Target, a lactamase from unclassified Candidatus Peregrinibacteria: MEIVYYGHSCFQIKNKKINIVMDPYDHPDLKLKLPDLKADVVTVSHAHRDHNAVHKIQDNPRVLDWPGEYEVNEVSFTGISSFHDNENGATRGENVIFIIKTNGTTVCHLGDLGCKLTEAQIDQLGQIDVLLIPMGGKVSLDAKLAKEVVEQIEPRVVIPMHYKLPDTISELAPVDDFLKVMNLASQNLDSLNLEKISVPEDKTEIVVLKPQIS

Starting minibinder: MRRLRLLRILDIQPTRNGVYIYFLAEDDFGVFIAYVLYPFDPDRPMTPEEAEAFLREKKRDRFR

Structure prediction before any mutation:
Amino acid sequence: MEIVYYGHSCFQIKNKKINIVMDPYDHPDLKLKLPDLKADVVTVSHAHRDHNAVHKIQDNPRVLDWPGEYEVNEVSFTGISSFHDNENGATRGENVIFIIKTNGTTVCHLGDLGCKLTEAQIDQLGQIDVLLIPMGGKVSLDAKLAKEVVEQIEPRVVIPMHYKLPDTISELAPVDDFLKVMNLASQNLDSLNLEKISVPEDKTEIVVLKPQIS
Amino acid sequence: MRRLRLLRILDIQPTRNGVYIYFLAEDDFGVFIAYVLYPFDPDRPMTPEEAEAFLREKKRDRFR
């Protein structure tokens, strides 16, 4: 299984069974160009242009954008209801947390989560191996609140997303703000290949993925 | 956004975190189970008819 980052909150998970794209973007203000991608499944955390560009994804993918339970190509997907703010969606609306279970690994994409998790949401998450977490602030978790959410979830690997990238017009915080707040072991990778790198058993490590953009 | 067909209400579960409304939906690939979490306790239990009307009103842009 390989996890690839394409900038903003867009990830690809691929293995022999399935090709999954999460939160594809097509927004001119991002100054990012998403490569041409194919997928069997696209997950969408919420209905904003920087997360819901399903038209960019080739091969007529199935779009999962509701809380619920899904199975595609023997891969399990769980959508968990959450909010983009701390006001039950009153200001920024709804957000779906997606959990993907494949090849004995559990990956969680928090979307644009706006607040800490409830006890019910923590119970719904269960054990998370790889957490994809926003930390850029402004419209989602900032670095300090993202640390609190990591402490709630206790994942094995944390991959930050939704942060300031070079050559973008962005009010998001840089990833270094999150790395300083977390003060954990971290490494920079081009992708997370779980056939080559094992998930830590008893601790949390940070992996910063280089965006694979042109 | 692709719109779903809401087929029927499956379950209504009031909790301290709100009301979970589970429903059967259909997209172009088939039938699946989805839910919404409504963050307020109702004064009384919802009937399936009330839950369907609520979903169609609150989520009108999401259903065919």
């Amino acid at each position: 299984m390989e996890i690839v980052y394409y900038g903003h909150s867009c990830f690809q998970i691929k293995n022999k069974k399935i090709n999954i794209v999460m939160d594809p973007y097509d927004h001119p203000d991002l100054k990012l160009k998403l490569p041409d991608l194919k997928a069997d499944v696209v997950t969408v955390s919420h209905a904003h242009r920087d997360h819901n560009a399903v038209h960019k994804i080739q091969d007529n993918p199935r779009v999962l954008d509701w809380p619920g339970e899904y199975e595609v190509n023997e891969v399990s997907f769980t959508g968990i209801s959450s909010f983009h703010d701390n006001e039950n969606g009153a200001t920024r609306g709804e957000n779906v947390i997606f959990i993907i279970k494949t090849n004995g690994t559990t990956v969680c994409h928090l979307g644009d989560l706006g607040c800490k998790l409830t006890e019910a949401q923590i119970d719904q998450l269960g054990q998370i191996d790889v957490l994809l977490i926003p930390m850029g602030g402004k419209v989602s978790l900032d670095a300090k609140l993202a640390k609190e959410v990591v402490e709630q979830i206790e994942p094995r690997v944390v991959i930050p997303m939704h942060y300031k990238l070079p050559d973008t017009i962005s009010e998001l915080a840089p990833v270094d703000d999150f790395l300083k707040v977390m003060n954990l072991a971290s490494q920079n990778l081009d992708s997370l290949n779980l056939e080559k790198i094992s998930v830590p058993e008893d601790k949390t490590e940070i992996v910063v993925l280089k965006p694979q953009i042109s | 956004m692709r719109r779903l067909r809401l087929l029927r209400i499956l379950d209504i579960q009031p909790t301290r975190n709100g009301v979970y409304i589970y429903f059967l939906a259909e997209d172009d690939f088939g039938v699946f189970i989805a839910y919404v979490l409504y963050p307020f306790d109702p004064d009384r239990p919802m009937t399936p008819e009330e839950a369907e009307a609520f979903l169609r009103e609150k989520k009108r842009d999401r259903f065919r």

All structures and outcomes described here were predicted by computation, and none was measured in an experiment.

## Mutant 1

N17Y with D27S gave a worse predicted binder than the starting design. In a binder loop, N17 had only grazed target A120, whereas the larger tyrosine lay against target E119 and A120 and hydrogen-bonded to D123. In the binder's second strand, D27 had formed a salt bridge with target R62, which the short, neutral serine could not replace. That charge pair may have been worth more than the new loop contacts. The starting sequence remained the working design.

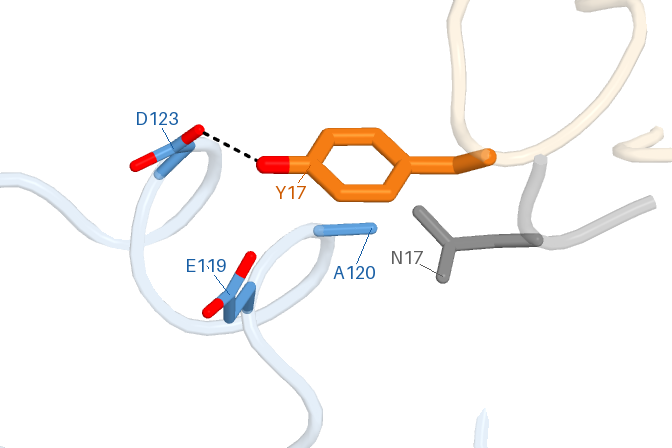
N17Y is shown near target E119, A120 and D123, with the old side chain in gray, the new one in orange and target residues in blue. Dashes in these pictures mark polar contacts in a single prediction; the text counts only contacts that most of the models share.

## Mutant 2

F23W with Y35L appeared to impair predicted binding severely, and the mutant could not be placed reliably on the target. Binder F23, in the second strand, had rested against target W66. Binder Y35, in the third strand, had contacted target P67, G68 and S81 and hydrogen-bonded to Q124 and the S81 backbone. Leucine lacks both the ring and the hydroxyl, and tryptophan may have crowded target W66, so either swap could have been responsible. Neither was kept.

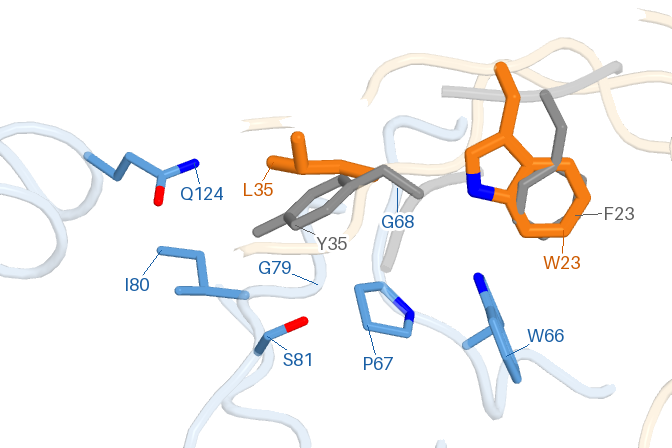
Y35L and F23W are shown with target residues including W66, P67, S81 and Q124.

## Mutant 3

Binding was assessed for the F23D and R62Y mutant, which was predicted to bind far less strongly than the working design. No dependable complex emerged. The binder's own R62, in a loop near its C-terminus, had paired with target D65 while lying against W66. Tyrosine removed that positive charge, and aspartate at binder position 23 put a negative charge where a ring had met target W66. Both changes plausibly suited this acidic and aromatic patch poorly, and both were dropped.

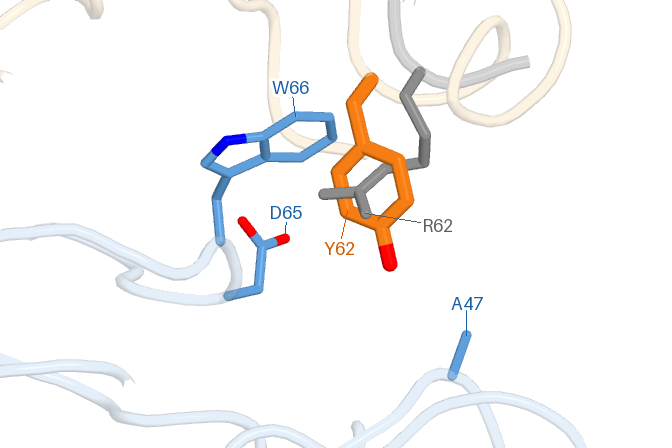
Binder R62Y is shown with target A47, D65 and W66.

## Mutant 4

F29W with F32V produced a weaker predicted binder. Tryptophan at binder loop position 29 kept the contacts with target P61 and R62 and extended to N60. Valine in the third strand still touched target Y70, though it offered less surface than phenylalanine and no aromatic ring. Binder K59 also lost contact with target W66. These losses may have outweighed new contacts made by the binder's N-terminus, and the working design was unchanged.

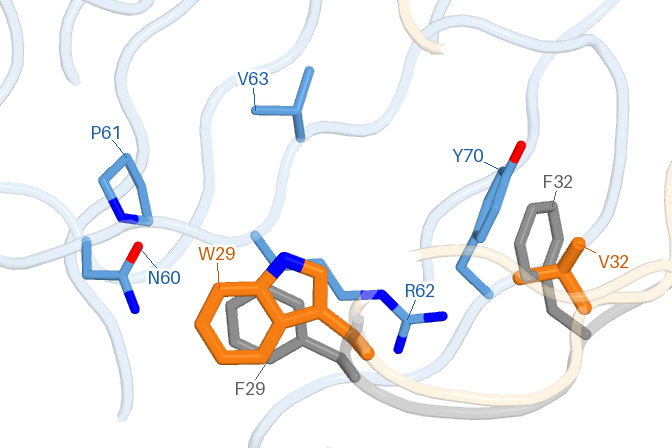
F29W and F32V are shown with target N60, P61, R62, V63 and Y70.

## Mutant 5

P39L with R62I appeared to weaken modelled binding greatly, leaving the binder's position uncertain. Binder P39, in the third strand, had touched target N88, and leucine removed its constraint on the backbone. Isoleucine at binder position 62 was hydrophobic enough for target W66 but could not pair with D65. The missing charge was a plausible cause, though its effect could not be separated from that of P39L. The pair was discarded.

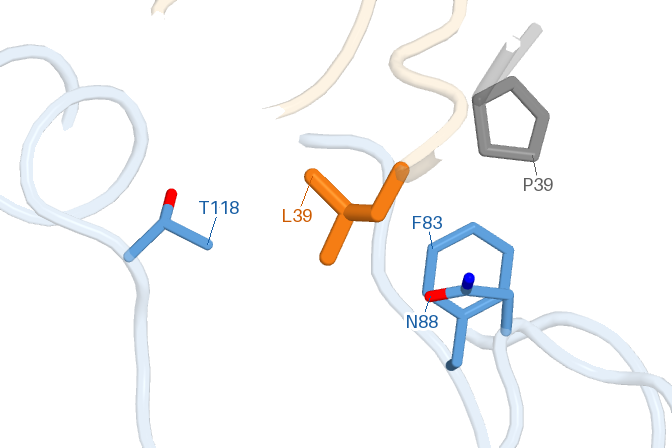
P39L is shown with target F83, N88 and T118.

## Mutant 6

The R2T and L4F mutant was predicted to bind more strongly than the working design. In the binder's N-terminal loop, R2 had only brushed target N60 and P61. The compact threonine settled against target V63 and D65, hydrogen-bonding to D65 through both backbone and side chain. F4 kept leucine's contact with target W66 and supplied an aromatic face well suited to an indole ring. Binder Y35 also gained a backbone hydrogen bond to W66, although binder F63 lost touch with that residue. Both swaps entered the working design.

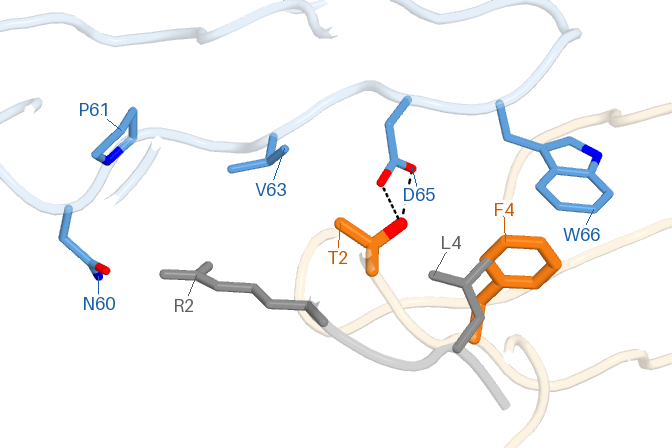
R2T and L4F are shown with target N60, P61, V63, D65 and W66.

## Mutant 7

F29V with P39R gave a much worse predicted binder. Valine at binder position 29 still touched target R62, but had no ring to lay against the arginine's flat, charged end. Arginine at binder position 39 only skimmed target N88, which proline had contacted more fully. These modest contact changes did not clearly account for so large a decline. Neither swap was retained.

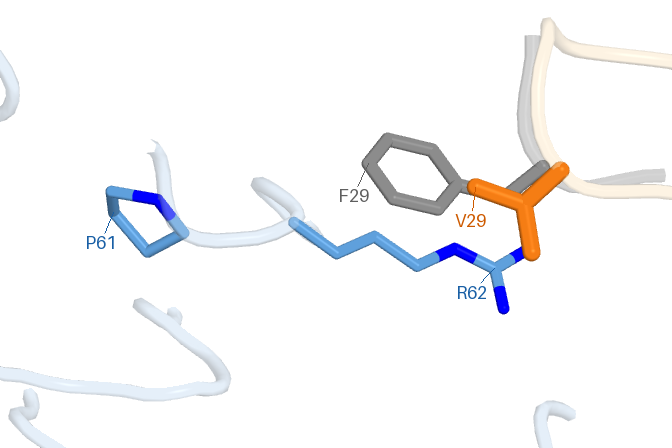
F29V is shown with target P61 and R62.

## Mutant 8

Y35F with R62K appeared to impair predicted binding sharply, although both swaps were conservative. Binder F35 kept its backbone bonds to target W66 and P67, but without a hydroxyl it lost the hydrogen bonds to Q124 and the S81 backbone. Binder K62 preserved both the salt bridge with target D65 and the contact with W66. The hydroxyl was therefore the more evident loss, although lysine may also have been an imperfect substitute for arginine. The working design stood.

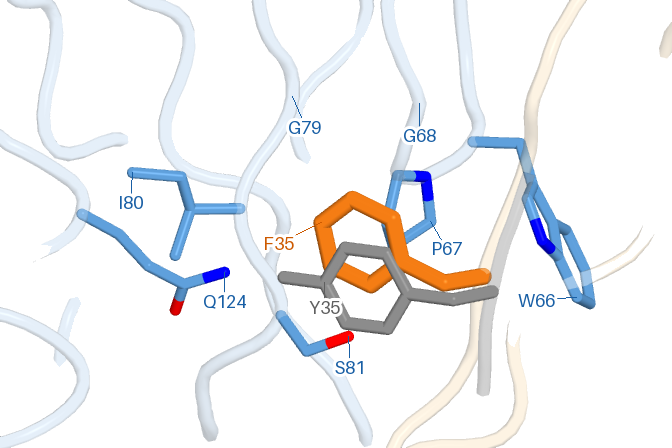
Y35F is shown with target residues including W66, P67, I80, S81 and Q124.

## Mutant 9

For the V36A and L37E mutant, computed binding was stronger than for the working design. Both positions lay in the binder's third strand, where V36 had touched target W66 and L37 had grazed S81. Neither new residue made a lasting target contact. Neighboring Y35, however, left target S81, lay against G68 and E69, and hydrogen-bonded to E69. The benefit may thus have been indirect, with the strand seating differently once these hydrophobic side chains were gone. Both swaps were carried forward.

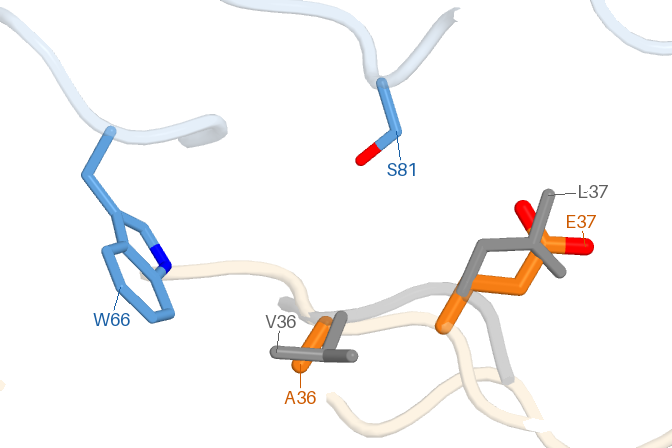
V36A and L37E are shown with target W66 and S81.

## Mutant 10

F29H with R62Y yielded a far weaker predicted binder. Histidine at binder position 29 stayed against target R62, with a smaller and more polar ring. Tyrosine at binder position 62 still met target W66, but the salt bridge with D65 was gone, and binder T2 no longer nestled against target V63 and D65. A looser hold around D65 was a likely contributor. The swaps were not adopted.

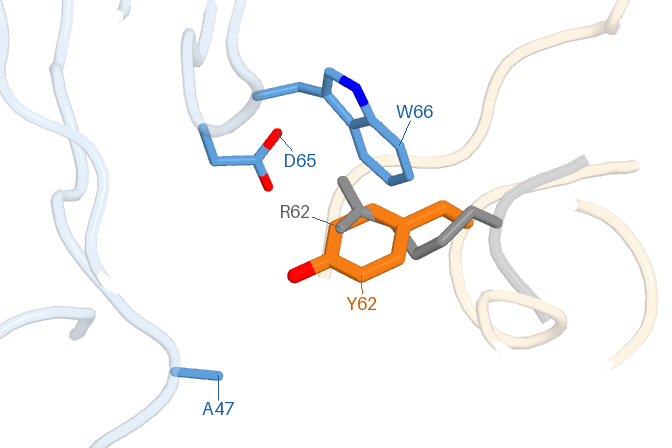
Binder R62Y is shown with target A47, D65 and W66.

## Mutant 11

Y35E with R62L appeared to reduce modelled binding drastically, and no credible bound arrangement was found. Binder Y35 had covered target P67, G68 and E69 and hydrogen-bonded to E69. Glutamate removed the ring and would have brought like charges together. Leucine at binder position 62 meanwhile gave up the charge that complemented target D65. Either could have unsettled the interface, and both were rejected.

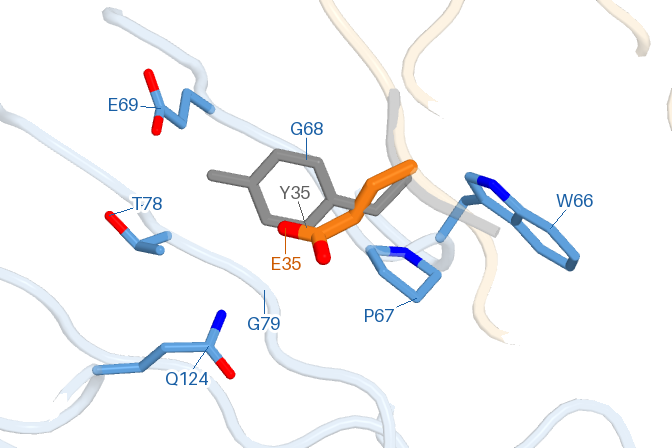
Y35E is shown with target residues including P67, G68, E69 and Q124.

## Mutant 12

The G30I and Y38F mutant was expected to bind less strongly than the working design. In the binder's third strand, G30 had made only glancing contact with target R62, whereas isoleucine pressed against both R62 and Y70. The salt bridge from binder D27 to target R62 disappeared, perhaps because the added bulk disturbed the pairing. Binder position 38 made no persistent target contact with either side chain. The working design was left as it was.

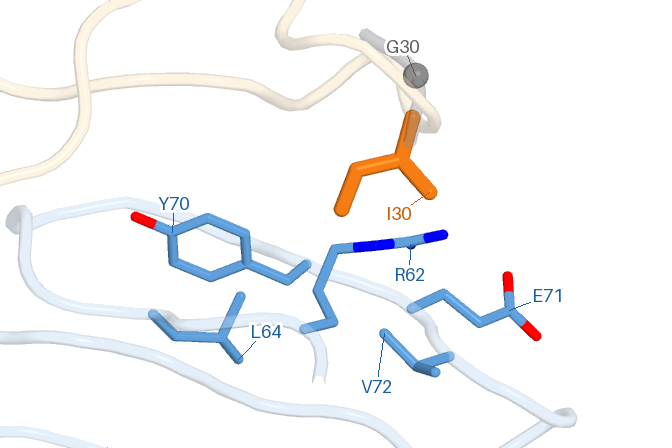
G30I is shown with target R62, L64, Y70, E71 and V72.

## Mutant 13

F23A with P39K gave a better predicted binder. Alanine at binder position 23 gave up the contact with target W66, and neither proline nor lysine at position 39 engaged the target steadily. The gains lay elsewhere: the backbones of binder G30 and V31 hydrogen-bonded to target R62, and F29 reached N60, while binder T2 lost its backbone bond to D65. Removing a bulky ring may have let the binder settle differently, but neither swap was tested alone. Both joined the working design.

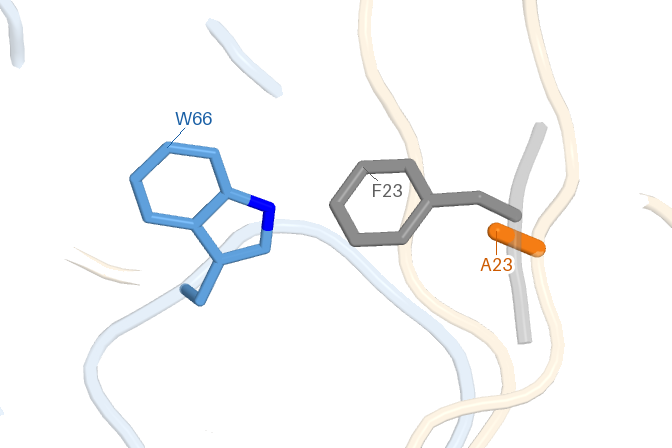
F23A is shown with target W66.

## Mutant 14

A34P with F63Q appeared to impair predicted binding heavily, and the mutant had no well-defined position on the target. Binder A34 had scarcely touched the target, but it sat between I33 and Y35, whose backbones bonded to target E69 and P67. Proline lacks an amide hydrogen and tends to distort strands, so it may have broken this pairing. Glutamine in the binder's C-terminal loop also removed a ring that had rested on target W66. Neither swap was kept.

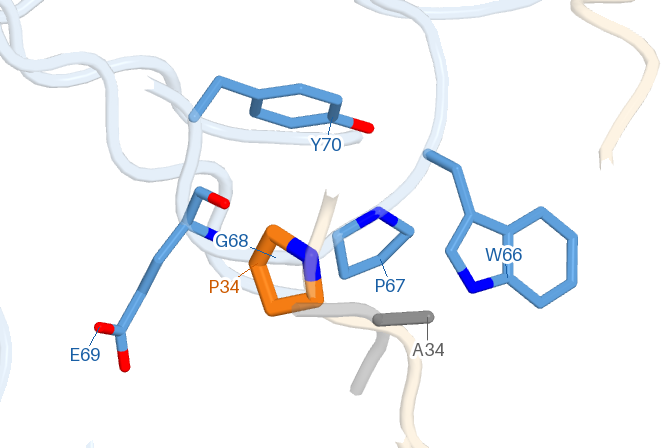
A34P is shown with target W66, P67, G68, E69 and Y70, with the mutant laid onto the earlier design's pose.

## Mutant 15

When the F32W and K59R mutant was assessed, its computed binding was far weaker than that of the working design. Binder W32 kept the contact with target Y70 and reached R62. In the binder's helix, R59 lay against target W66 and formed a salt bridge with E94, both of which lysine had only grazed. However, binder F29 left target N60 and P61, and G30 lost its backbone bond to target R62. The larger ring may have displaced this segment, though the contacts did not fully explain the size of the drop. Both swaps were dropped.

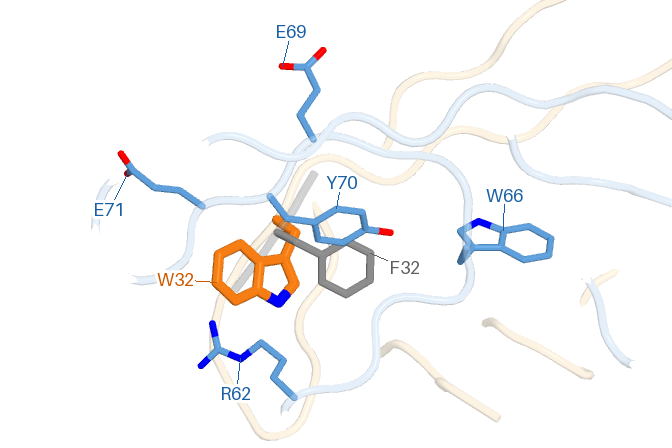
F32W is shown with target R62, W66, E69, Y70 and E71.

## Mutant 16

F32T with R62E resulted in a much poorer predicted binder, with no reliable placement. Threonine at binder position 32 offered target Y70 a small, polar side chain in place of an aromatic ring. Glutamate at binder position 62 reversed the charge facing target D65, presumably turning attraction into repulsion. The working design was retained.

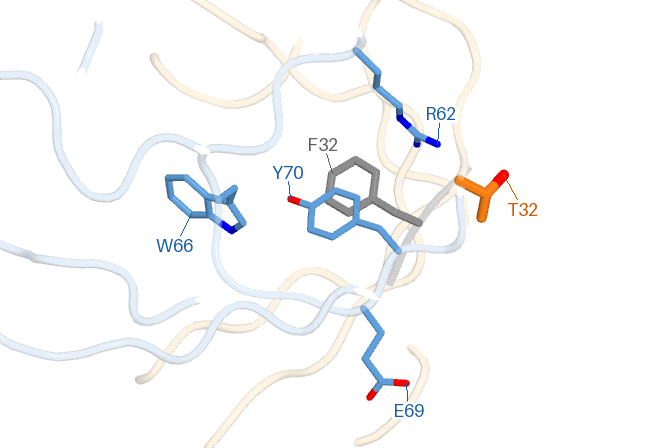
F32T is shown with target R62, W66, E69 and Y70, with the mutant laid onto the earlier design's pose.

## Mutant 17

V31A with R62E appeared to impair predicted binding. Binder A31 kept the hydrogen bond to target R62, as expected of a backbone interaction. Binder E62 still touched target W66 but lost the salt bridge with D65, which paired with binder R3 instead, perhaps in partial compensation. Because a complex was still modelled with R62E present, F32T probably contributed to the previous mutant's larger decline. Neither swap was adopted.

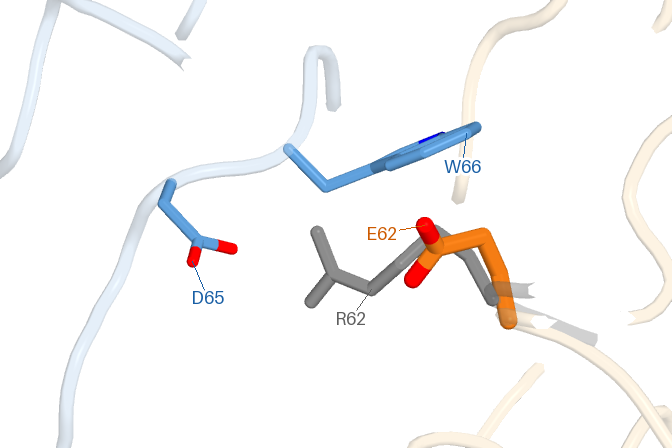
Binder R62E is shown with target D65 and W66.

## Mutant 18

The F29W and K59R mutant was predicted to bind less strongly than the working design. Binder W29 touched target P61 and R62 but not N60, and G30 lost its backbone bond to target R62. Binder R59 lay against target W66, while binder F63 left W66 and binder R62 lost its salt bridge with D65. The larger side chains may have displaced useful neighbors, which new hydrogen bonds from binder T2 did not offset. The pair was discarded.

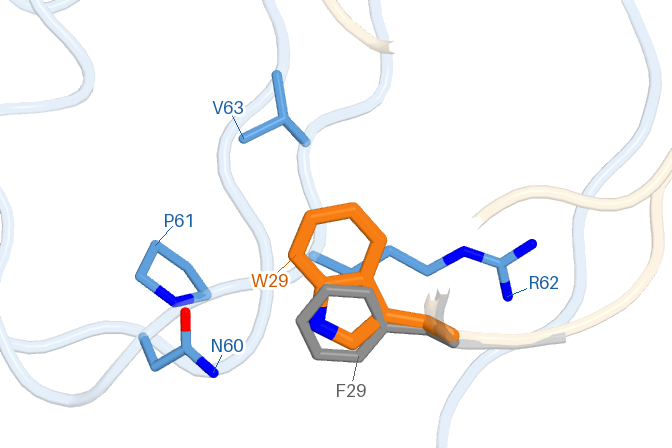
F29W is shown with target N60, P61, R62 and V63.

## Final design

Mutant 13 was the best design overall, carrying R2T, L4F, F23A, V36A, L37E and P39K. It was predicted to bind far better than the starting design, and its interface was modelled with confidence.

Final sequence: MTRFRLLRILDIQPTRNGVYIYALAEDDFGVFIAYAEYKFDPDRPMTPEEAEAFLREKKRDRFR

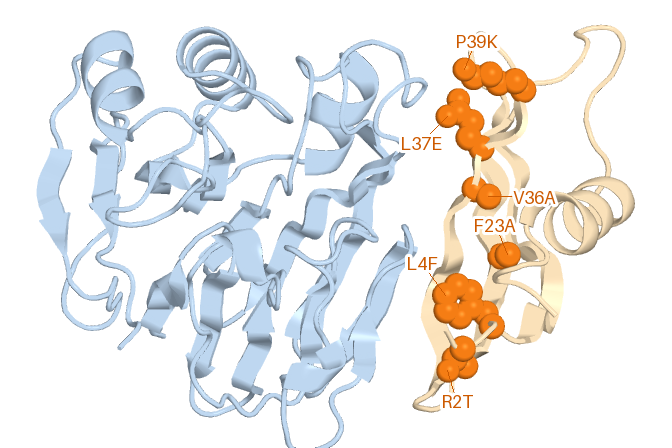
The whole final complex is shown with the target in pale blue, the binder in pale orange and the side chains that differ from the start as orange spheres.

## What the predictions favored

The predictions favored a binder strand running along target P67 to Y70, held by backbone hydrogen bonds from binder I33 and Y35. Tyrosine was preferred at position 35, with a ring to cover target P67 to E69 and a hydroxyl for hydrogen bonding, and phenylalanine at position 32, against target Y70. Target W66 was best served by aromatic rings at binder positions 4 and 63, together with an arginine at position 62 that also paired with target D65. Target R62 called for an acidic partner at binder position 27, phenylalanine at 29 and access to the backbone at 30 and 31.

Because swaps came in pairs, these preferences were inferences. Binder positions 23 and 36 tolerated alanine, and 37 and 39 accepted charged residues that made no steady contact. The predictions argued against proline at position 34, bulk at 30, larger or smaller replacements for F29 and F32, arginine at 59, and any replacement tried for binder D27, Y35 or R62. Added contacts generally did not help when they came at the expense of the salt bridges or backbone bonds around target R62 and D65.